The target is a bacterial glutathione S-transferase, possibly a single domain of it: MIAPRLEDCVNDLCPITRRPVSPDALTYYKGKVVGFADRQARDTFLAAMLAFETAIQPPPEVRYSMPLKKRQKELEAA

The starting binder is an antibody Fv: VH: EVQLVESGGGLVQPGGSLRLSCAASGFTFIIYWMHWVRQAPGKGLEWVASIILLFGHTSYADSVKGRFTISADTSKNTAYLQMNSLRAEDTAVYYCAREGYEDEDLPNLRPLGFDYWGQGTLVTVSS VL: DIQMTQSPSSLSASVGDRVTITCRASQSISNYLAWYQQKPGKAPKLLIYSASNLQSGVPSRFSGSRSGTDFTLTISSLQPEDFATYYCQQLSSIRLTFGQGTKVEIK

This is the structural model for those sequences.
Amino acid sequence: MIAPRLEDCVNDLCPITRRPVSPDALTYYKGKVVGFADRQARDTFLAAMLAFETAIQPPPEVRYSMPLKKRQKELEAA
Amino acid sequence: EVQLVESGGGLVQPGGSLRLSCAASGFTFIIYWMHWVRQAPGKGLEWVASIILLFGHTSYADSVKGRFTISADTSKNTAYLQMNSLRAEDTAVYYCAREGYEDEDLPNLRPLGFDYWGQGTLVTVSS
Amino acid sequence: DIQMTQSPSSLSASVGDRVTITCRASQSISNYLAWYQQKPGKAPKLLIYSASNLQSGVPSRFSGSRSGTDFTLTISSLQPEDFATYYCQQLSSIRLTFGQGTKVEIK
């Protein structure tokens, strides 16, 4: 397992606080290196995304928001 | 289709209170930053407050901090602005707006701009 | 808070003119700047995001550029439907701010 690197980070502002990304608060998320202002923001993000993804299970015909963009309406309709 | 519909505006005396609503549809409400922006008659745009339910975070402009409270109800896909201790300078059209994402697979990663706005609701604070 | 100073406050122009509106940030905001168009009685409409990216459905005569903390909205050939007020907005901070607006009027 290779530690995530700041130079590979896809964002320069923390998604939660909009403060600059810290090299001490990086993670792999959906195949990309994502950064945060501090470890608390990183842990909050990961916990919130896991809870959100676990709470939503689309029906077989429903697609999530993607290049195909069907996700939003089918998620609510299922 | 994404829709935002504001309601709750009206005439109120100074020192009074109003609660504005922004009913959202056509998108997954809790993962987006939602904003209130106001515009006094003949004046420019002023950001008021923001909320993102996914992270439980809010932010306020100094001009309204301590008097206004932004909140949301996921069961109704609705954001609210509770306005207390209203003053004449709070007279404005109030818009709600959604902040857009570059990539929905990585939500809220980059701030882009407000891609959808409601029609606005007028608040008049007058004696 | 980050101040956004927009100039000019108003301008008069003819159909077909090239129009340039500028916005200056009081500190670095990277490319986290949006441009909006607002017509009387209507909500603002997003034109440009990330300083230079054209929003879907916006005509290609609109463009944005950045030089340091100076940002420019350009309309290459003004059309009758472009007479409106334009606003810049920084999104670099969680405390968002708009420029004061630029009214574009028919000469």

The site combines a helical face (target Phe45, Ala48, Met49 and Phe52), strand residues (Tyr29, Lys32 and Val34) and a loop running from Val10 to Arg18. At the start, heavy-chain CDR-H1 and CDR-H2 cover the helix, CDR-H3 reaches across the strands and loop, and the light chain meets the loop. Residues are numbered sequentially along each chain, without an antibody numbering scheme. All structures and outcomes here are computer predictions, with no binding measured. Each round mutates the running best and is compared with it.

Round 1 makes heavy-chain Thr28Asn and Leu109Ser, and computed binding goes down. Asn28 still lies against target Phe52. Leu109, however, rested on target Asn11, Pro15 and Val34, and the small, polar serine only grazes that area as the pose shifts. Lost nonpolar contact is a plausible cost.

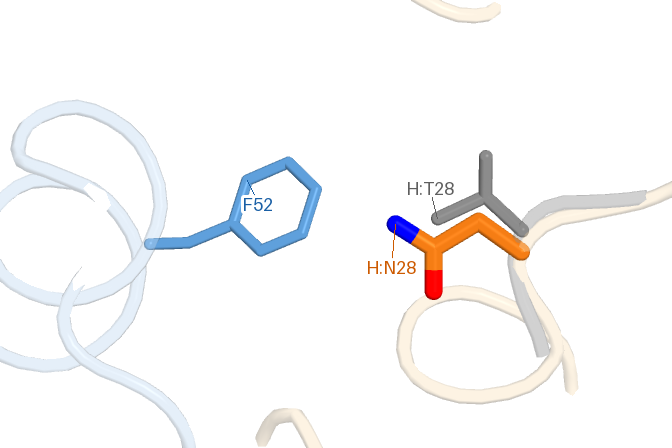
Heavy-chain Thr28Asn beside target Phe52, with the old binder laid onto the new pose; in close-ups, old side chains are gray, new ones orange and target residues blue. Throughout, dashed lines are the polar contacts of just the one model drawn; the text counts only contacts that most of the models share.

Round 2 combines heavy-chain Phe27Thr and Leu109Phe with light-chain Leu91Asp, and predicted affinity is lower. Phe109 keeps the leucine's contacts and adds target Phe45, while position 27 hardly meets the target. But the pose shifts, and backbone hydrogen bonds are lost from light-chain 91 to target Arg18 and from heavy-chain Asn108 to target Pro15. These losses may outweigh the added packing.

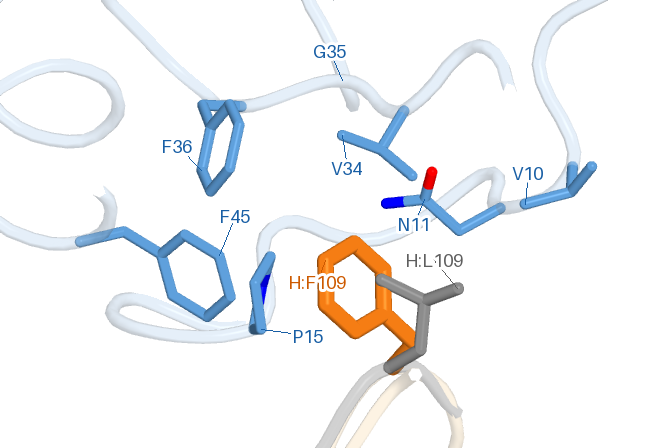
Heavy-chain Leu109Phe among target Asn11, Pro15, Val34 and Phe45.

With heavy-chain Leu54Ala and Pro111Glu, round 3 is expected to give a much weaker binder. Leu54 covered target Ala48, Met49 and Phe52, and Pro111 lay against target Arg18. The variant cannot be placed reliably, so we can only infer that shortening the leucine or replacing the rigid proline removes support.

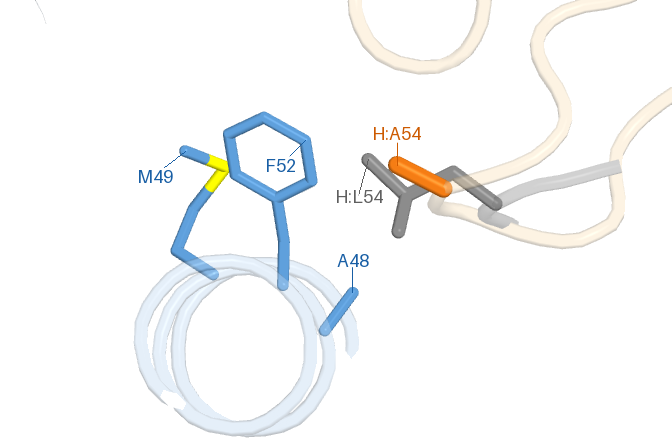
Heavy-chain Leu54Ala with target Ala48, Met49 and Phe52.

Round 4 tries heavy-chain Leu54Gln and Leu109Asn, and computed binding goes down sharply. Again no dependable pose emerges. Both leucines sat on largely nonpolar surface, where amides would probably give up water without finding good hydrogen-bond partners.

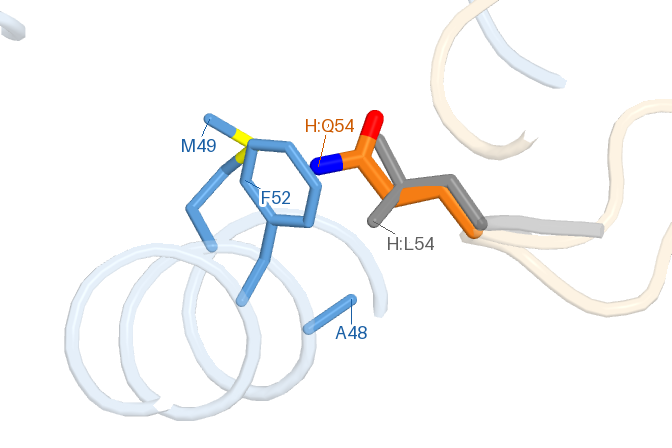
Heavy-chain Leu54Gln near target Ala48, Met49 and Phe52.

In round 5, heavy-chain Gly26Glu and Ile30Leu leave predicted affinity about the same. Position 26 has no lasting target contact, and leucine meets target Phe52 as isoleucine did. In the shifted pose, heavy-chain Phe55 gains target Met49 while heavy-chain Asn108 loses its hydrogen bond. The starting design remains the running best.

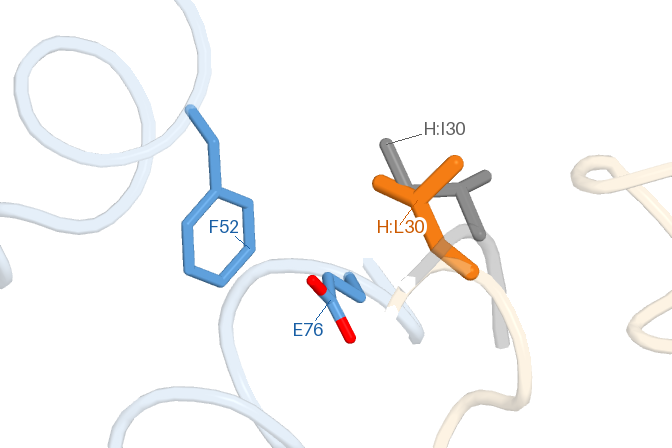
Heavy-chain Ile30Leu with target Phe52 and Glu76.

Round 6 brings heavy-chain Asp105Glu and Pro111Ala together with light-chain Tyr32Arg, and computed binding goes down. Arg32 replaces the tyrosine's hydrogen bond to target Asp12 with a salt bridge and stays against target Leu13. Meanwhile the pose shifts, heavy-chain 105 loses its backbone hydrogen bond to target Lys30, and Ala111 only brushes target Arg18. The new charge pair apparently does not compensate.

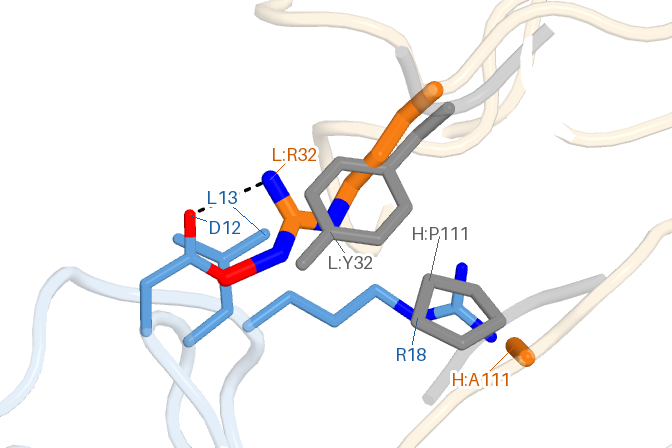
Light-chain Tyr32Arg and heavy-chain Pro111Ala with target Asp12, Leu13 and Arg18.

Round 7 makes heavy-chain Leu54Ile, Asn108Asp and Leu109Asp, and predicted affinity is much lower. There is no trustworthy pose to interpret. Adjacent negative charges may sit poorly around target Pro15 and Val34, and isoleucine's different branching may fit the helix less well, but these effects cannot be separated.

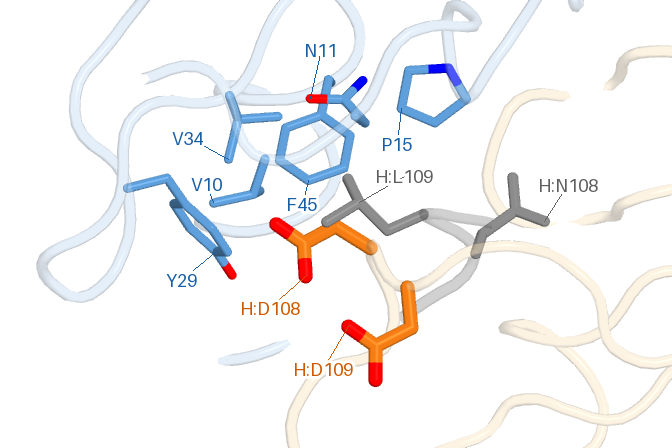
Heavy-chain Leu109Asp and Asn108Asp near target Asn11, Pro15 and Val34, with the variant laid onto the earlier design's pose.

Round 8 makes heavy-chain Ile31Val and Leu106Ile, and computed binding goes up. Val31 stays on target Phe52, while Ile106 keeps target Tyr29 and Lys32 and also reaches Phe45. As the pose shifts, heavy-chain Asp103 forms a salt bridge with target Lys32 and heavy-chain Leu109 meets target Val10, although the Asn108 hydrogen bond goes. CDR-H3 seems to sit better overall. Both mutations enter the running best.

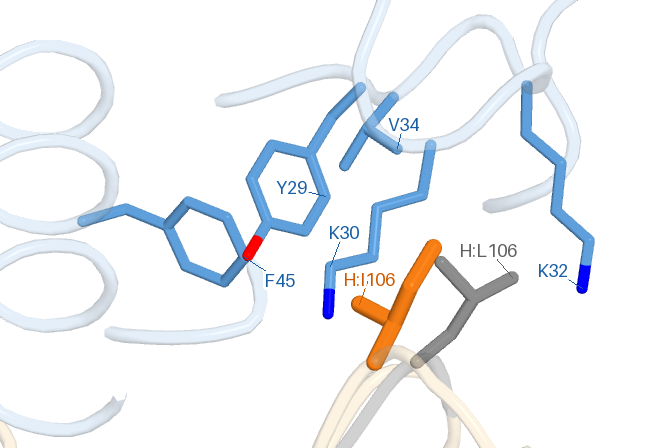
Heavy-chain Leu106Ile with target Tyr29, Lys32 and Phe45.

Heavy-chain Ile30Leu and Leu54Phe, in round 9, are expected to make a much weaker binder. Leu30 keeps target Phe52, and Phe54 adds target Met49 to Ala48 and Phe52, but light-chain Leu91 loses its hydrogen bond to target Arg18. The contacts hardly explain so large a drop. Since Ile30Leu was tolerated in round 5, the bulkier ring at 54 is the likelier cause.

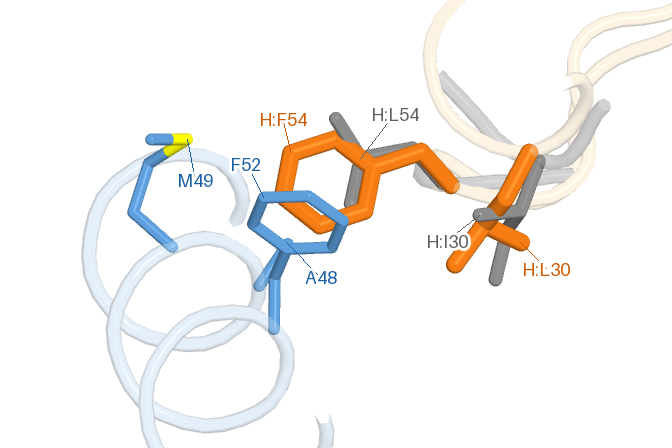
Heavy-chain Leu54Phe and Ile30Leu with target Ala48, Met49 and Phe52.

Round 10 makes heavy-chain Val31Ile, Trp33Tyr and Ile106Phe, and predicted affinity is essentially unchanged. Ile31 stays on target Phe52. Tyr33 hydrogen-bonds to the backbone of target Ile16, which tryptophan only skimmed, and Phe106 trades target Phe45 for Lys30. The shifted pose restores the heavy-chain Asn108 hydrogen bond but loses the heavy-chain Asp103 salt bridge and light-chain Leu91 hydrogen bond. Gains and losses seem to cancel, and nothing is kept.

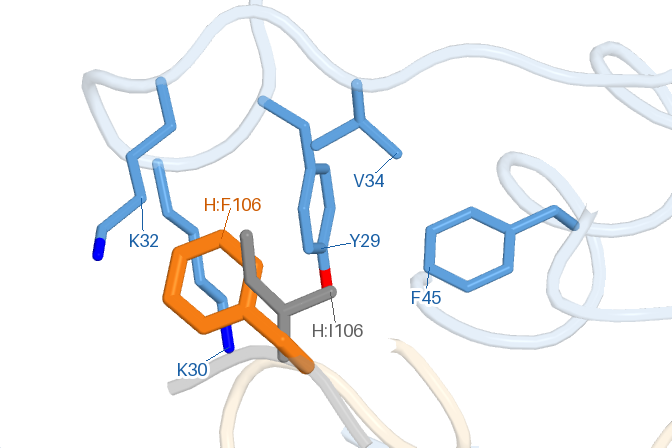
Heavy-chain Ile106Phe with target Tyr29, Lys30, Lys32 and Phe45.

Round 11 joins heavy-chain Arg110His to light-chain Ile94Phe and Arg95Pro, and predicted affinity is higher. His110 keeps the hydrogen bond to the backbone of target Val10 and adds contact with Asn11. Light-chain 94 moves from target Thr17 to Arg18, whose long side chain can pair well with an aromatic ring. Position 95 stays off the target, though proline may steady CDR-L3. Heavy-chain Phe55, His57 and Pro111 also gain contacts. All three mutations are carried forward, with their separate contributions unknown.

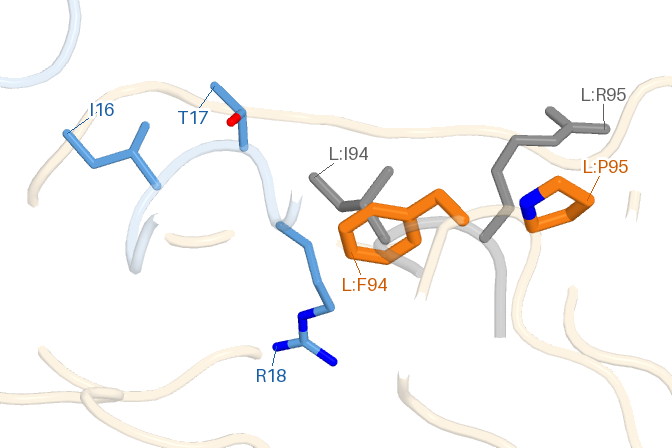
Light-chain Ile94Phe and Arg95Pro near target Ile16, Thr17 and Arg18.

In round 12, heavy-chain Glu99Asp and light-chain Ser93Tyr send computed binding far down. Asp99 retains the salt bridge to target Arg18, and Tyr93 reaches target Leu13 and Pro20, where serine only grazed Arg18. Yet heavy-chain Thr28, Phe55 and Pro111 lose contact with target Phe52, Met49 and Leu13, respectively. The shorter acid or the larger ring may unsettle the wider fit.

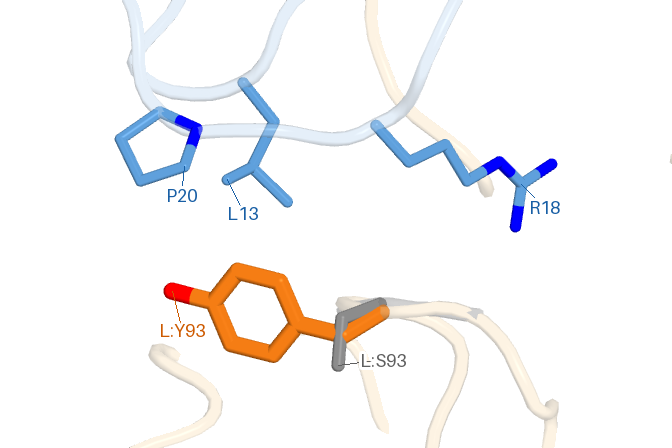
Light-chain Ser93Tyr with target Leu13, Arg18 and Pro20, the old binder laid onto the new pose.

With heavy-chain Leu53Ala and Asn108Gly, round 13 is expected to give a stronger binder. Position 53 stays off the target, and 108 only brushes target Pro15, before and after. The changes appear nearby: heavy-chain Trp33 now hydrogen-bonds to the Pro15 backbone and rests on target Ile16, and heavy-chain Ile106 gains target Val34, though Pro111 loses target Leu13. Smaller side chains may let their neighbors settle closer. This becomes the running best.

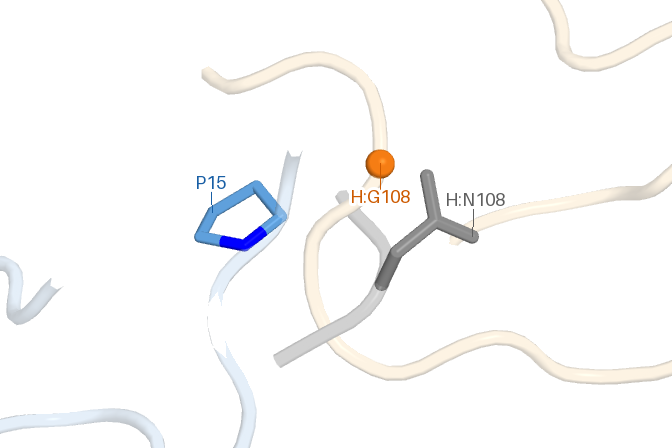
Heavy-chain Asn108Gly beside target Pro15.

Round 14 combines heavy-chain Ile106Phe and Leu109Asp with light-chain Ser92Tyr, and computed binding holds about level. In a shifted pose, Phe106 leaves target Tyr29 and spreads over Asn11, Pro15, Val34, Phe36 and Phe45, while Tyr92 settles on target Leu13. Asp109 gives up the leucine's packing, and heavy-chain His110 loses its hold on target Val10 and Asn11. The rings may make up for those losses, but the running best stands.

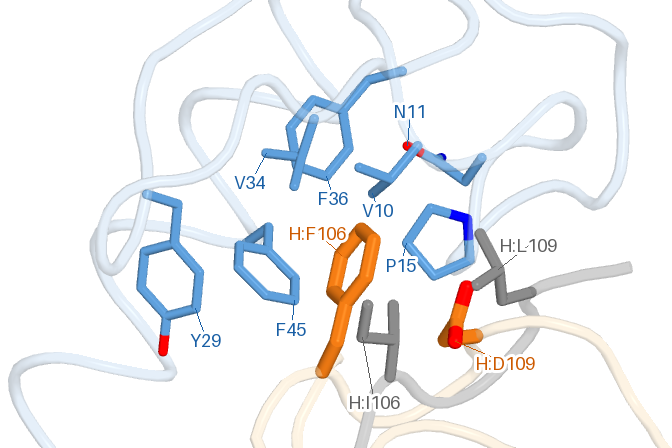
Heavy-chain Ile106Phe and Leu109Asp among target Asn11, Pro15, Val34, Phe36 and Phe45.

Round 15 makes heavy-chain Phe55Leu and Gly108Asp, and predicted affinity is far lower. Leu55 keeps target Ile16 and Phe45 but no longer reaches Ala48 or Met49. Asp108 forms a salt bridge with target Arg18, yet the contacts that heavy-chain Trp33 and Ile106 gained in round 13 disappear. Both reduced helix coverage and crowding at 108 could contribute.

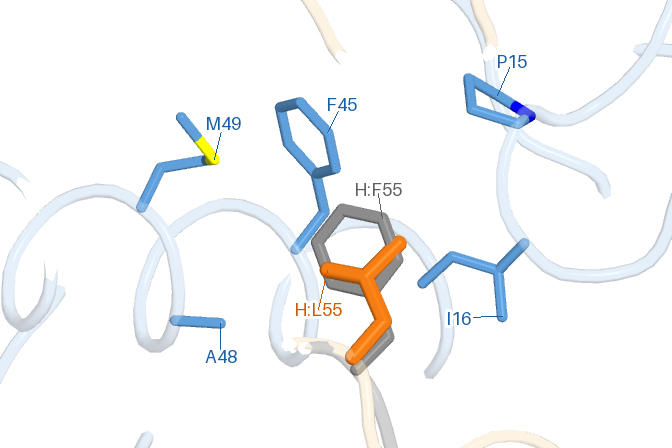
Heavy-chain Phe55Leu with target Ile16, Phe45, Ala48 and Met49.

Round 16 pairs heavy-chain Leu54Arg with Glu99Asp, and the variant is expected to be a much weaker binder. Its placement is too uncertain to read. Arginine would bring charge to the nonpolar patch at target Ala48 and Phe52, and aspartate has less reach toward target Arg18, so either could be responsible.

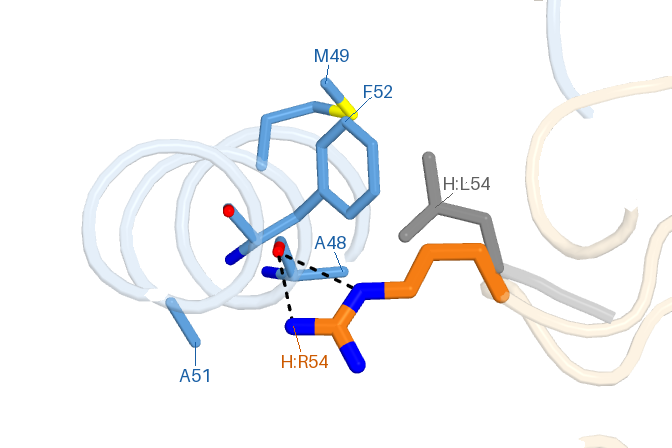
Heavy-chain Leu54Arg near target Ala48, Met49, Ala51 and Phe52.

With heavy-chain Trp33Asp and light-chain Ser92Asn in round 17, computed binding goes down steeply. The antibody takes a different pose, with Asp33 paired to target Arg18 and Asn92, formerly a serine skimming target Leu13 and Arg18, against Pro20. The salt bridge seems a poor exchange for tryptophan's hydrogen bond to target Pro15 and packing on Ile16.

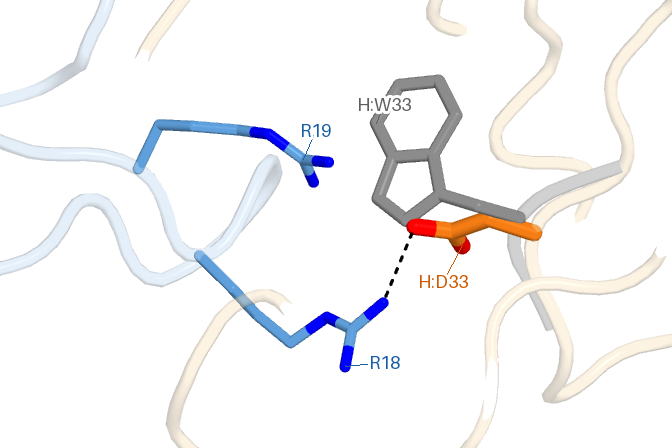
Heavy-chain Trp33Asp with target Arg18 and Arg19, the old binder laid onto the new pose.

Round 18 makes heavy-chain Phe27Asp and Gly108Arg, and predicted affinity is much lower. Position 27 remains off the target and Arg108 merely grazes target Pro15. The pose shifts, however, separating heavy-chain Thr28 from target Phe52 and heavy-chain Trp33 from target Pro15 and Ile16. Phe27 may support CDR-H1 from within, and arginine may crowd the space glycine left.

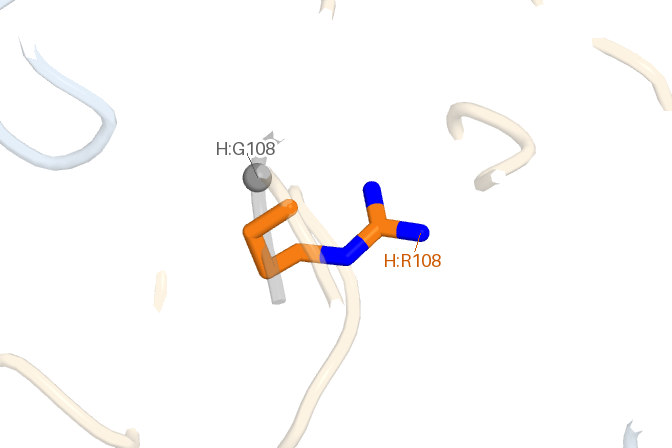
Heavy-chain Gly108Arg, with the old binder laid onto the new pose and no target residue close enough to draw.

The best design overall comes from round 13. It carries heavy-chain Ile31Val, Leu53Ala, Leu106Ile, Asn108Gly and Arg110His, plus light-chain Ile94Phe and Arg95Pro. Its interface is modelled with confidence, and its predicted affinity is far higher than at the start.

Its sequence is: VH: EVQLVESGGGLVQPGGSLRLSCAASGFTFIVYWMHWVRQAPGKGLEWVASIIALFGHTSYADSVKGRFTISADTSKNTAYLQMNSLRAEDTAVYYCAREGYEDEDIPGLHPLGFDYWGQGTLVTVSS VL: DIQMTQSPSSLSASVGDRVTITCRASQSISNYLAWYQQKPGKAPKLLIYSASNLQSGVPSRFSGSRSGTDFTLTISSLQPEDFATYYCQQLSSFPLTFGQGTKVEIK

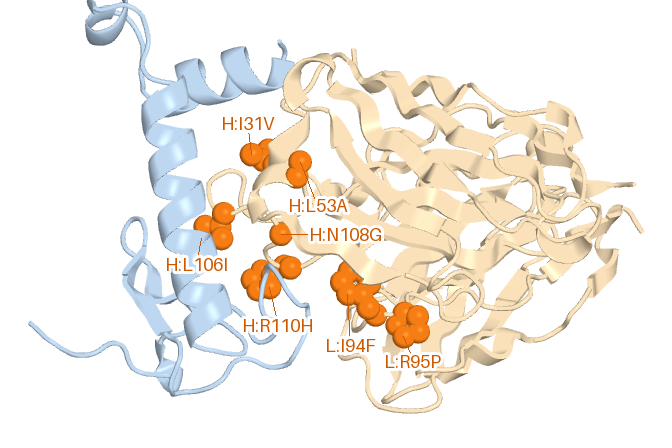
The whole final complex, with the target pale blue, the binder pale orange and side chains that differ from the start as orange spheres.

What does this target want? Every round changed several residues, so the preferences are inferences. On the helix, the predictions favor close nonpolar cover: heavy-chain Leu54 and Phe55, with aliphatic residues at 30 and 31 against target Phe52. Every variant replacing Leu54 fares much worse, even with isoleucine or phenylalanine. Toward the strands, they favor a hydrophobic residue at heavy-chain 106 and Asp103 facing target Lys32. Leucine is preferred at heavy-chain 109, although its loss is tolerated alongside new rings at heavy-chain 106 and light-chain 92.

Along the target loop, the predictions favor a hydrogen-bonding aromatic at heavy-chain 33, glycine at 108, histidine at 110, and light-chain Tyr32 against target Asp12 and Leu13. Target Arg18 is best surrounded by heavy-chain Glu99 and Pro111, the backbone of light-chain Leu91, and light-chain Phe94. They disfavor shortening heavy-chain Glu99, placing charge at heavy-chain 33 or 108, and giving up existing packing or hydrogen bonds for a new salt bridge.